The target is an EFhand_Ca_insen domain-containing protein from Schistosoma, possibly a single domain of it.

Target sequence: MTRDNVDEATEEQLIQSFKTLGGDKGYITAQDIKDRLSASDAEYCLQNMPVLNGPTGDSGALDFESFAYSICGRKPTS

Starting antibody Fv, numbered sequentially along each chain: VH: EVQLVQSGAEVKKPGSSVKVSCKASGYSVYSYAIHWVRQAPGQSLEWIGYIFSKYDLIDYNQKFKNRATLTVDNPTNTAYMELSSLRSEDTAFYYCVNSPDFDYYWGQGTLVTVSS VL: DIQLTQSPSTLSASVGDRVTITCRASESSNSILFNLVTWFQQKPGKAPKLLMYATKNLGSGVPSRFSGSGSGTEFTLTISSLQPDDFATYYCQQRYNGLWSFGQGTKVEVK

Structure prediction before any mutation:
Amino acid sequence: MTRDNVDEATEEQLIQSFKTLGGDKGYITAQDIKDRLSASDAEYCLQNMPVLNGPTGDSGALDFESFAYSICGRKPTS
Amino acid sequence: EVQLVQSGAEVKKPGSSVKVSCKASGYSVYSYAIHWVRQAPGQSLEWIGYIFSKYDLIDYNQKFKNRATLTVDNPTNTAYMELSSLRSEDTAFYYCVNSPDFDYYWGQGTLVTVSS
Amino acid sequence: DIQLTQSPSTLSASVGDRVTITCRASESSNSILFNLVTWFQQKPGKAPKLLMYATKNLGSGVPSRFSGSGSGTEFTLTISSLQPDDFATYYCQQRYNGLWSFGQGTKVEVK
């Protein structure tokens, strides 16, 4: 039995949860994380979510897709 | 490379306070969260709290909330944990833990002994 | 508060054995971040060392004989072929309702 389908479903669910947290903006910020998550969840997200480059990065947008991939997907061998 | 170097062992009397330092190199104590965890001899690990200065986040295990104080000093790149109203049950190794980029870096531990 | 219960508390094994350690949470987390478990290895007189993060991901420099799995309230750490360096105590850790919680530990010792 492969684990890839379970990991992909979990990754998508997590991404959708972060998208919902961002509301109509379509992105999330450190303040969104602080306001909506527990202290330890906020710490984990803020510790491990990079800031997006470009115009949304100027608004403090966080790369929750890369974060979700790192947690739920396979980590590339580097 | 993250390295966390803690202050030396301490012997304290009940009712006093202790302040353990944790000097970081490789990463800034401002930019990444510092957690504090203790371990009584022969026992499991117990989380005390964390401080994440960049985002103005600080939280404590409720067991310690009225006795523990976490601070950082950015110029010296050093984190501190102060525990007041010490009692014999506080005898433990105290660790600072820095967790950048899904990694975990532990200090070497500081033995605090509380005895009359 | 959540309790993490590891089983067994002590495990006697020989080099080459397959070793499985279980971590069970007393309840499931409703956190957006999950039911994720971190595993640490600790040797006497040393600080803990990261082994696994986010349930199944190897820490940096950790040998591939270590693997992790699980979801909900039950998680496992497996060592496919025990090596001499693997005799140690293992702790699971989880975030729950804003807290870090640790299992009581599993000591893996020489049979």

All structures and binding effects are computed rather than measured, and may be mistaken.

The first variant changes G to Y at position 98 of VL, in CDR-L3, where the glycine backbone hydrogen-bonds to target S40. Predicted affinity decreases. The tyrosine rests against target A39, but the S40 bond is gone and VH L57 leaves target K34, suggesting that a ring here disturbs the fit.

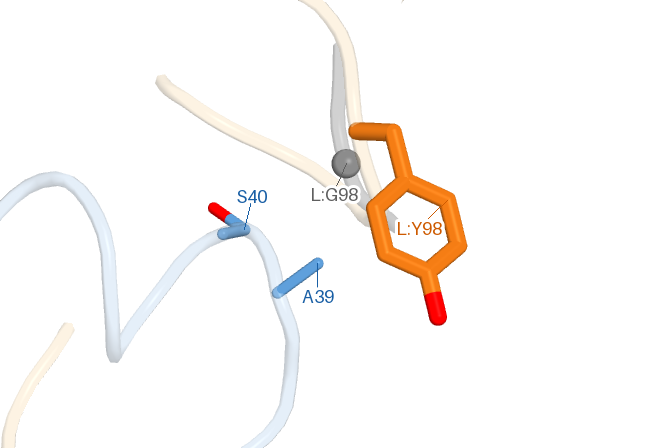
VL G98Y near target A39 and S40, with the old binder overlaid on the new pose, the old residue gray, the new orange and the target blue. In every panel, a dashed line is a polar contact in that particular model; the text counts only contacts that most of the models share.

Two CDR-H2 mutations come next: Y to R at position 50 and F to L at position 52 of VH. Y50 contacts target A39 and E43 and hydrogen-bonds to the A39 backbone, while F52 lies against target E43, L46 and Q47. The variant scores far below the parent. No reliable pose emerges; losing both aromatic surfaces may be responsible, but the mutations cannot be judged separately.

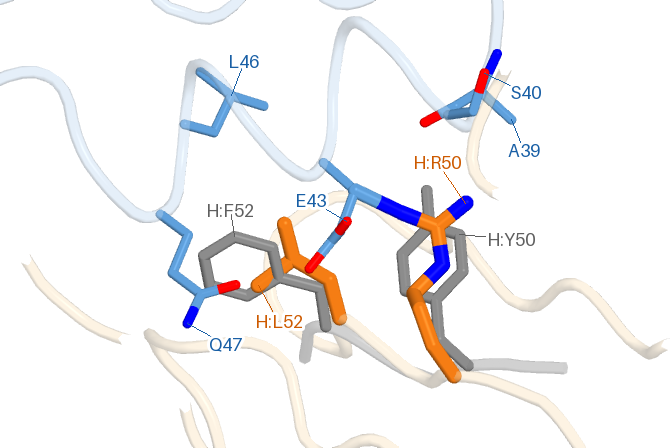
VH Y50R and F52L with target A39, S40, E43, L46 and Q47.

In CDR-H1, Y to N at position 32 of VH replaces a ring that leans on target Q47. This variant is predicted to bind better and becomes the parent. The asparagine hydrogen-bonds to Q47, whose polar amide probably favors such a partner over a ring.

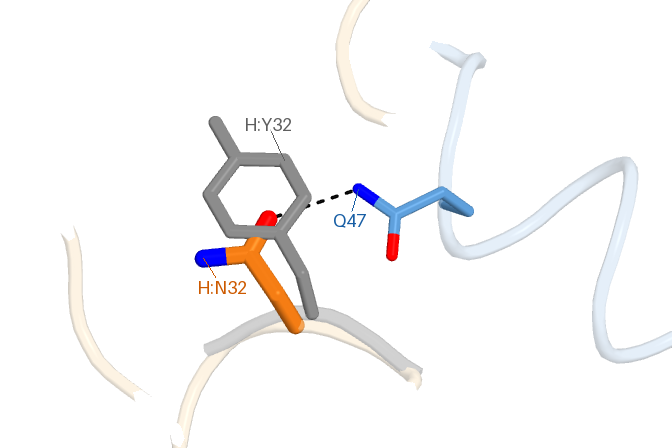
VH Y32N beside target Q47.

The next variant combines S to R at position 31 with N to Y at position 32 of VH. S31 has no stable target contact, and N32 bonds to target Q47. Predicted affinity falls. The arginine finds no lasting partner, and the restored tyrosine trades the hydrogen bond for packing, which likely explains the decline.

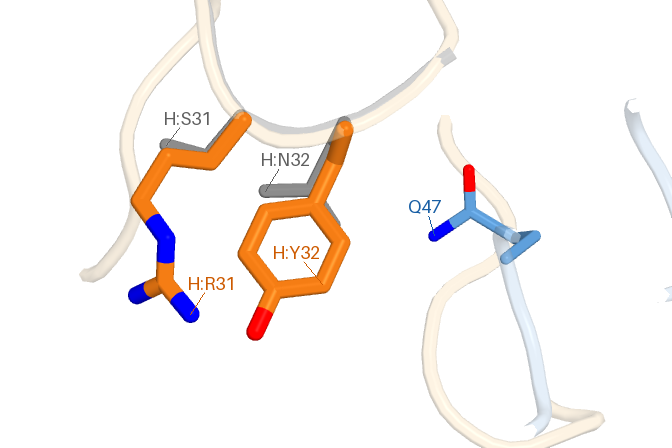
VH S31R and N32Y with target Q47.

In CDR-H2, Y to A at position 55 accompanies D to Y at position 56 of VH. Y55 covers target A30 and L46 and bonds through its backbone to target K34, which D56 only grazes. The pair scores below the parent. The backbone bond survives and VH L57 reaches target A42, but Y56 still only skims K34. The new ring apparently cannot replace the lost hydrophobic cover.

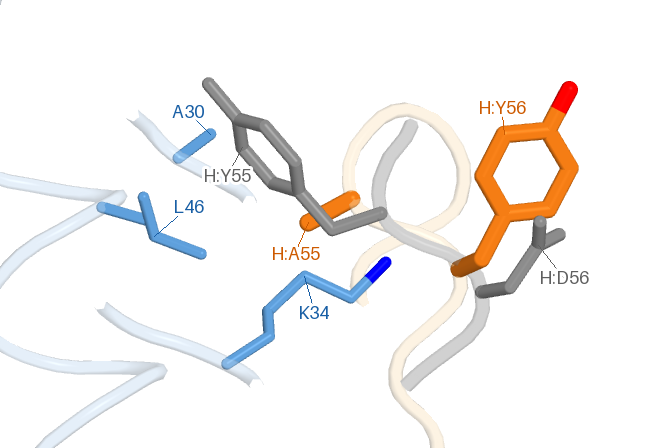
VH Y55A and D56Y with target A30, K34 and L46.

Two VH side chains shrink together, through A to G at position 33 and Y to V at position 50. Both touch target E43; A33 also makes a backbone hydrogen bond to target Q47, and Y50 bonds to the backbone of target A39. Predicted affinity increases, and both mutations are kept. G33 retains the Q47 bond, while V50 gives up the A39 bond and sits against target S40 and E43. VH W47 now reaches S40, and VH L57 reaches A39 and A42, so the reduced bulk may let the target settle closer.

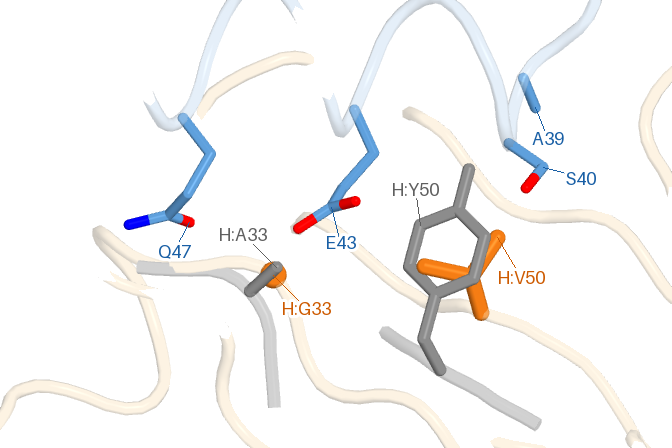
VH A33G and Y50V with target A39, S40, E43 and Q47.

L to Q at position 57 of VH is paired with F to Y at position 102, in CDR-H3. L57 touches target K34, A39 and A42. F102 nestles among target Y44, N48, F67, S70 and I71, with a backbone bond to N48. The variant is predicted to bind much worse. Its pose is uncertain, and added polarity at either largely nonpolar contact could be the cause.

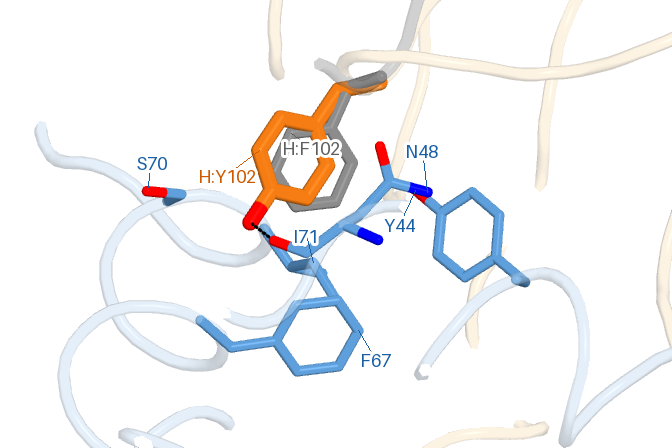
VH F102Y among target Y44, N48, F67, S70 and I71.

R to H at position 95 of VL removes a CDR-L3 arginine that forms a salt bridge with target E43, hydrogen-bonds to S40 and lies against Y44. The variant scores level with the parent and is not kept. Histidine touches S40 and Y44 and bonds to target D41, which may offset the lost salt bridge.

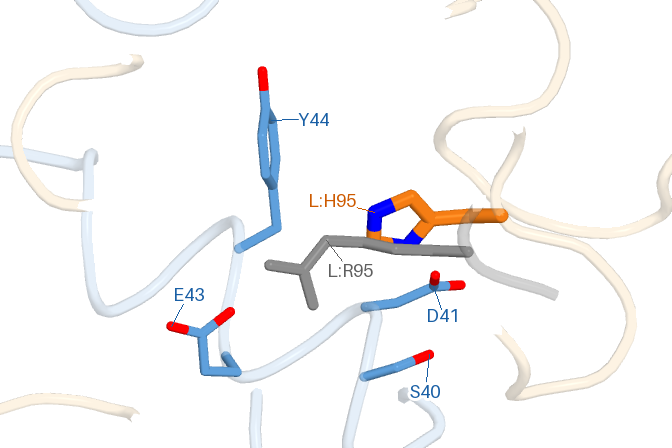
VL R95H with target S40, D41, E43 and Y44.

Another variant joins R to S at position 95 of VL with S to G at position 99 of VH. The arginine holds target S40, E43 and Y44, and the CDR-H3 serine hydrogen-bonds to E43. It scores above the parent and replaces it. VL S95 bonds to target D41, while VH G99 only brushes Q47 and N48. VH D59 gains a bond to the S40 backbone and VL F34 meets target L37, although VL L33 leaves Y44. The smaller residues may jointly allow a better seating.

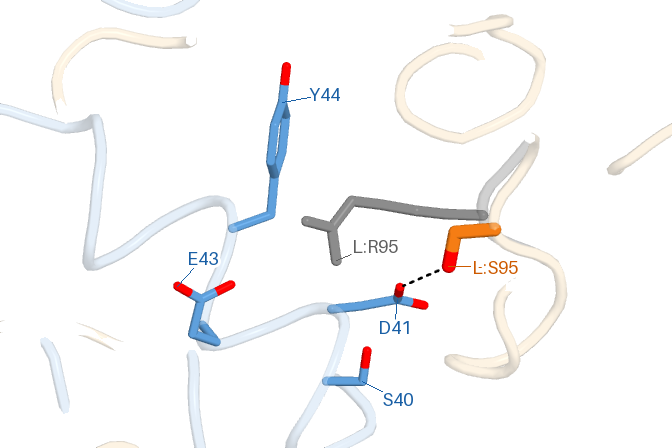
VL R95S with target S40, D41, E43 and Y44.

F to K at position 102 of VH is tested with N to M at position 57 of VL. F102 occupies the patch around target Y44, F67 and I71, and N57, in CDR-L2, bonds to the I71 backbone. Predicted affinity drops sharply. The lysine scarcely reaches N48 and S70, and the methionine touches target G73 without the bond. VH W47 and V50 lose their S40 contacts and VH D59 its S40 bond, despite small gains elsewhere. A charged chain probably suits this hydrophobic patch poorly, though either mutation may contribute.

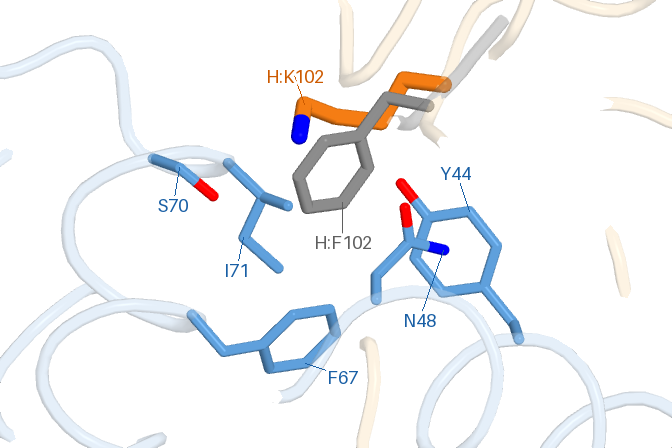
VH F102K with target Y44, N48, F67, S70 and I71.

On its own, Y to R at position 55 of VH exchanges the ring covering target A30 and L46. The result scores well below the parent. No dependable pose shows why, but arginine is a poor substitute for a flat hydrophobic surface and may be repelled by target K34.

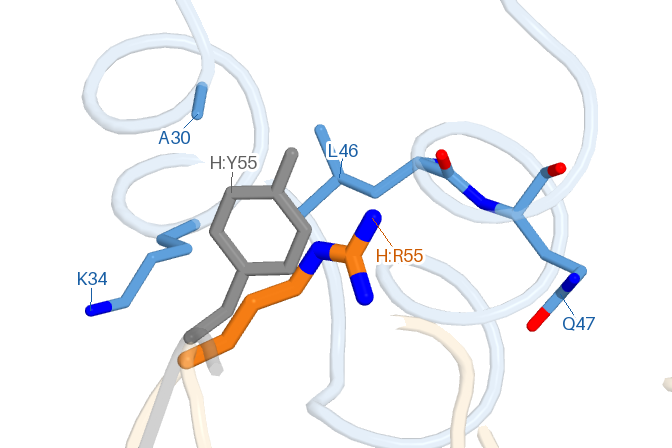
VH Y55R overlaid on the parent's pose, with target A30, K34, L46 and Q47.

F to I at position 52 of VH puts a branched hydrophobic residue where the ring spans target E43, L46 and Q47. It is predicted to bind far worse. The complex is not confidently placed, hinting that hydrophobicity without the ring's breadth is insufficient.

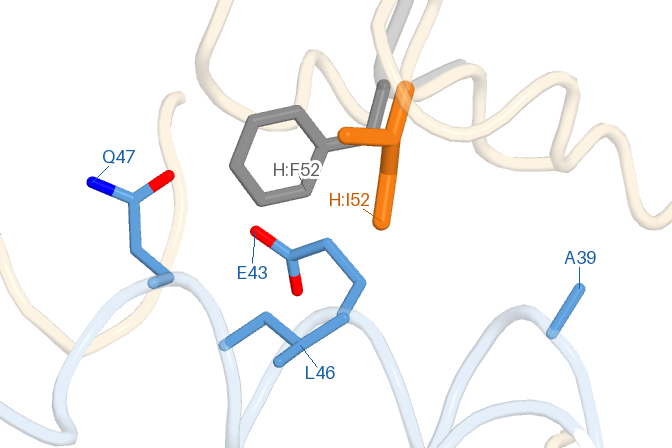
VH F52I overlaid on the parent's pose, with target A39, E43, L46 and Q47.

G to Y at position 33 of VH adds bulk where the backbone bonds to target Q47. Predicted affinity decreases greatly. There is no trustworthy pose, and a ring so close to the target helix probably lacks room.

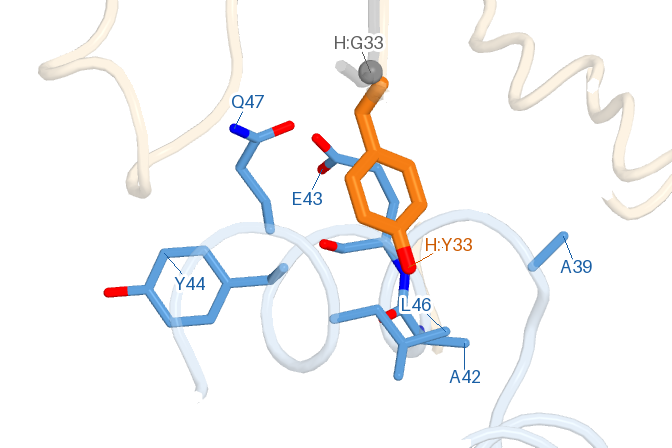
VH G33Y overlaid on the parent's pose, with target A39, A42, E43, Y44, L46 and Q47.

F to K at position 52 of VH replaces the ring on target E43, L46 and Q47 with a positive charge. This variant scores far below the parent. It yields no convincing pose, so any attraction to E43 seems unable to make up for the aromatic packing.

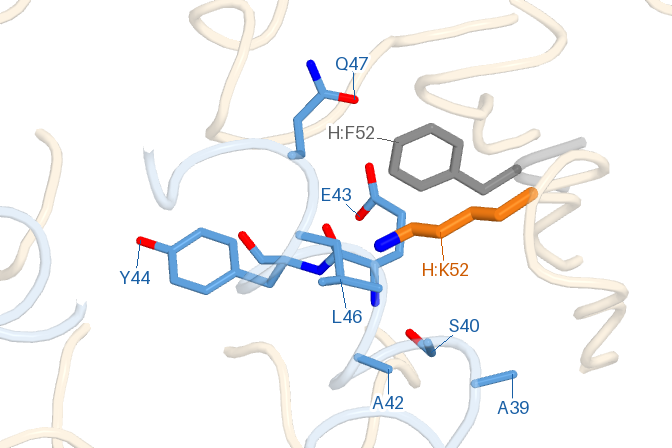
VH F52K overlaid on the parent's pose, with target A39, S40, A42, E43, Y44, L46 and Q47.

Within CDR-H3, G to V at position 99 accompanies F to Q at position 102 of VH. G99 lightly touches target Q47 and N48, and F102 fills the patch around Y44, F67 and I71. The pair is predicted to bind much worse. Both new residues make backbone bonds to N48, and Q102 also bonds to target S70, but the ring's packing disappears and VL F34 leaves L37. The polar gains probably cannot repay that loss.

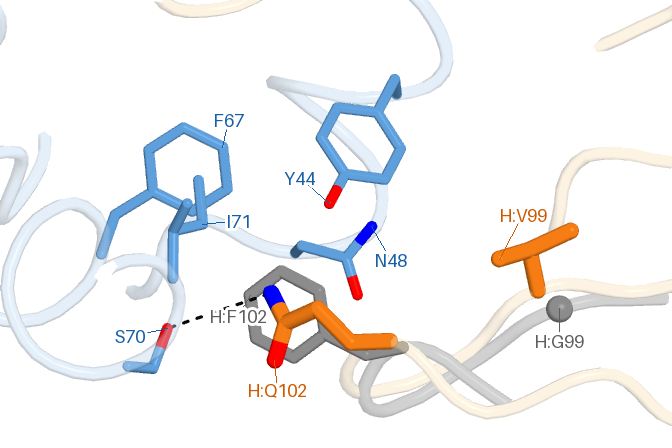
VH G99V and F102Q with target Y44, N48, F67, S70 and I71.

The best design carries VH Y32N, A33G, Y50V and S99G, together with VL R95S. Its predicted affinity is far above that of the starting design, and its interface is modelled with moderate confidence.

Final sequence: VH: EVQLVQSGAEVKKPGSSVKVSCKASGYSVYSNGIHWVRQAPGQSLEWIGVIFSKYDLIDYNQKFKNRATLTVDNPTNTAYMELSSLRSEDTAFYYCVNGPDFDYYWGQGTLVTVSS VL: DIQLTQSPSTLSASVGDRVTITCRASESSNSILFNLVTWFQQKPGKAPKLLMYATKNLGSGVPSRFSGSGSGTEFTLTISSLQPDDFATYYCQQSYNGLWSFGQGTKVEVK

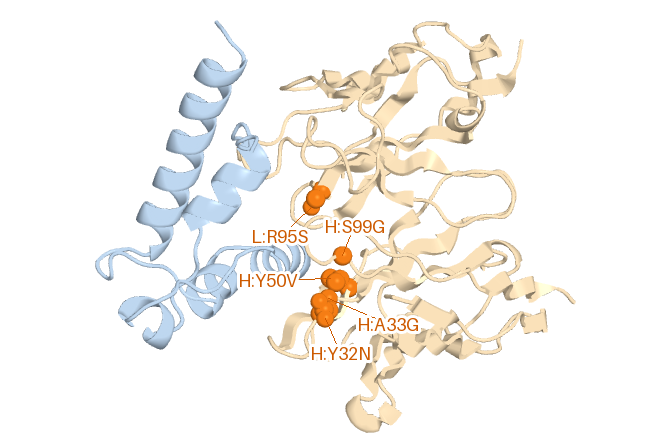
The final complex, with the target pale blue, the binder pale orange and the side chains that differ from the start as orange spheres.

The predictions favor aromatic anchors along the target helix running from A39 to N48: VH F52 over E43, L46 and Q47, VH Y55 over A30 and L46, and VH F102 against Y44, F67 and I71. The evidence for F102 is less direct, since it is only ever mutated in pairs.

Around these anchors, the predictions favor small residues and neutral hydrogen-bonding groups. Asparagine at VH 32 pairs with target Q47, and glycine at VL 98 keeps its backbone bond to target S40. Glycine at VH 33 with valine at VH 50 is favored as a pair, as is glycine at VH 99 with serine at VL 95, which bonds to target D41. The salt bridge to target E43 appears dispensable, with VH H35 still bonding to that residue. The changes to avoid are rings at VH 33 or VL 98, and aliphatic, polar or charged replacements for the aromatic anchors, even where an acidic target residue lies nearby.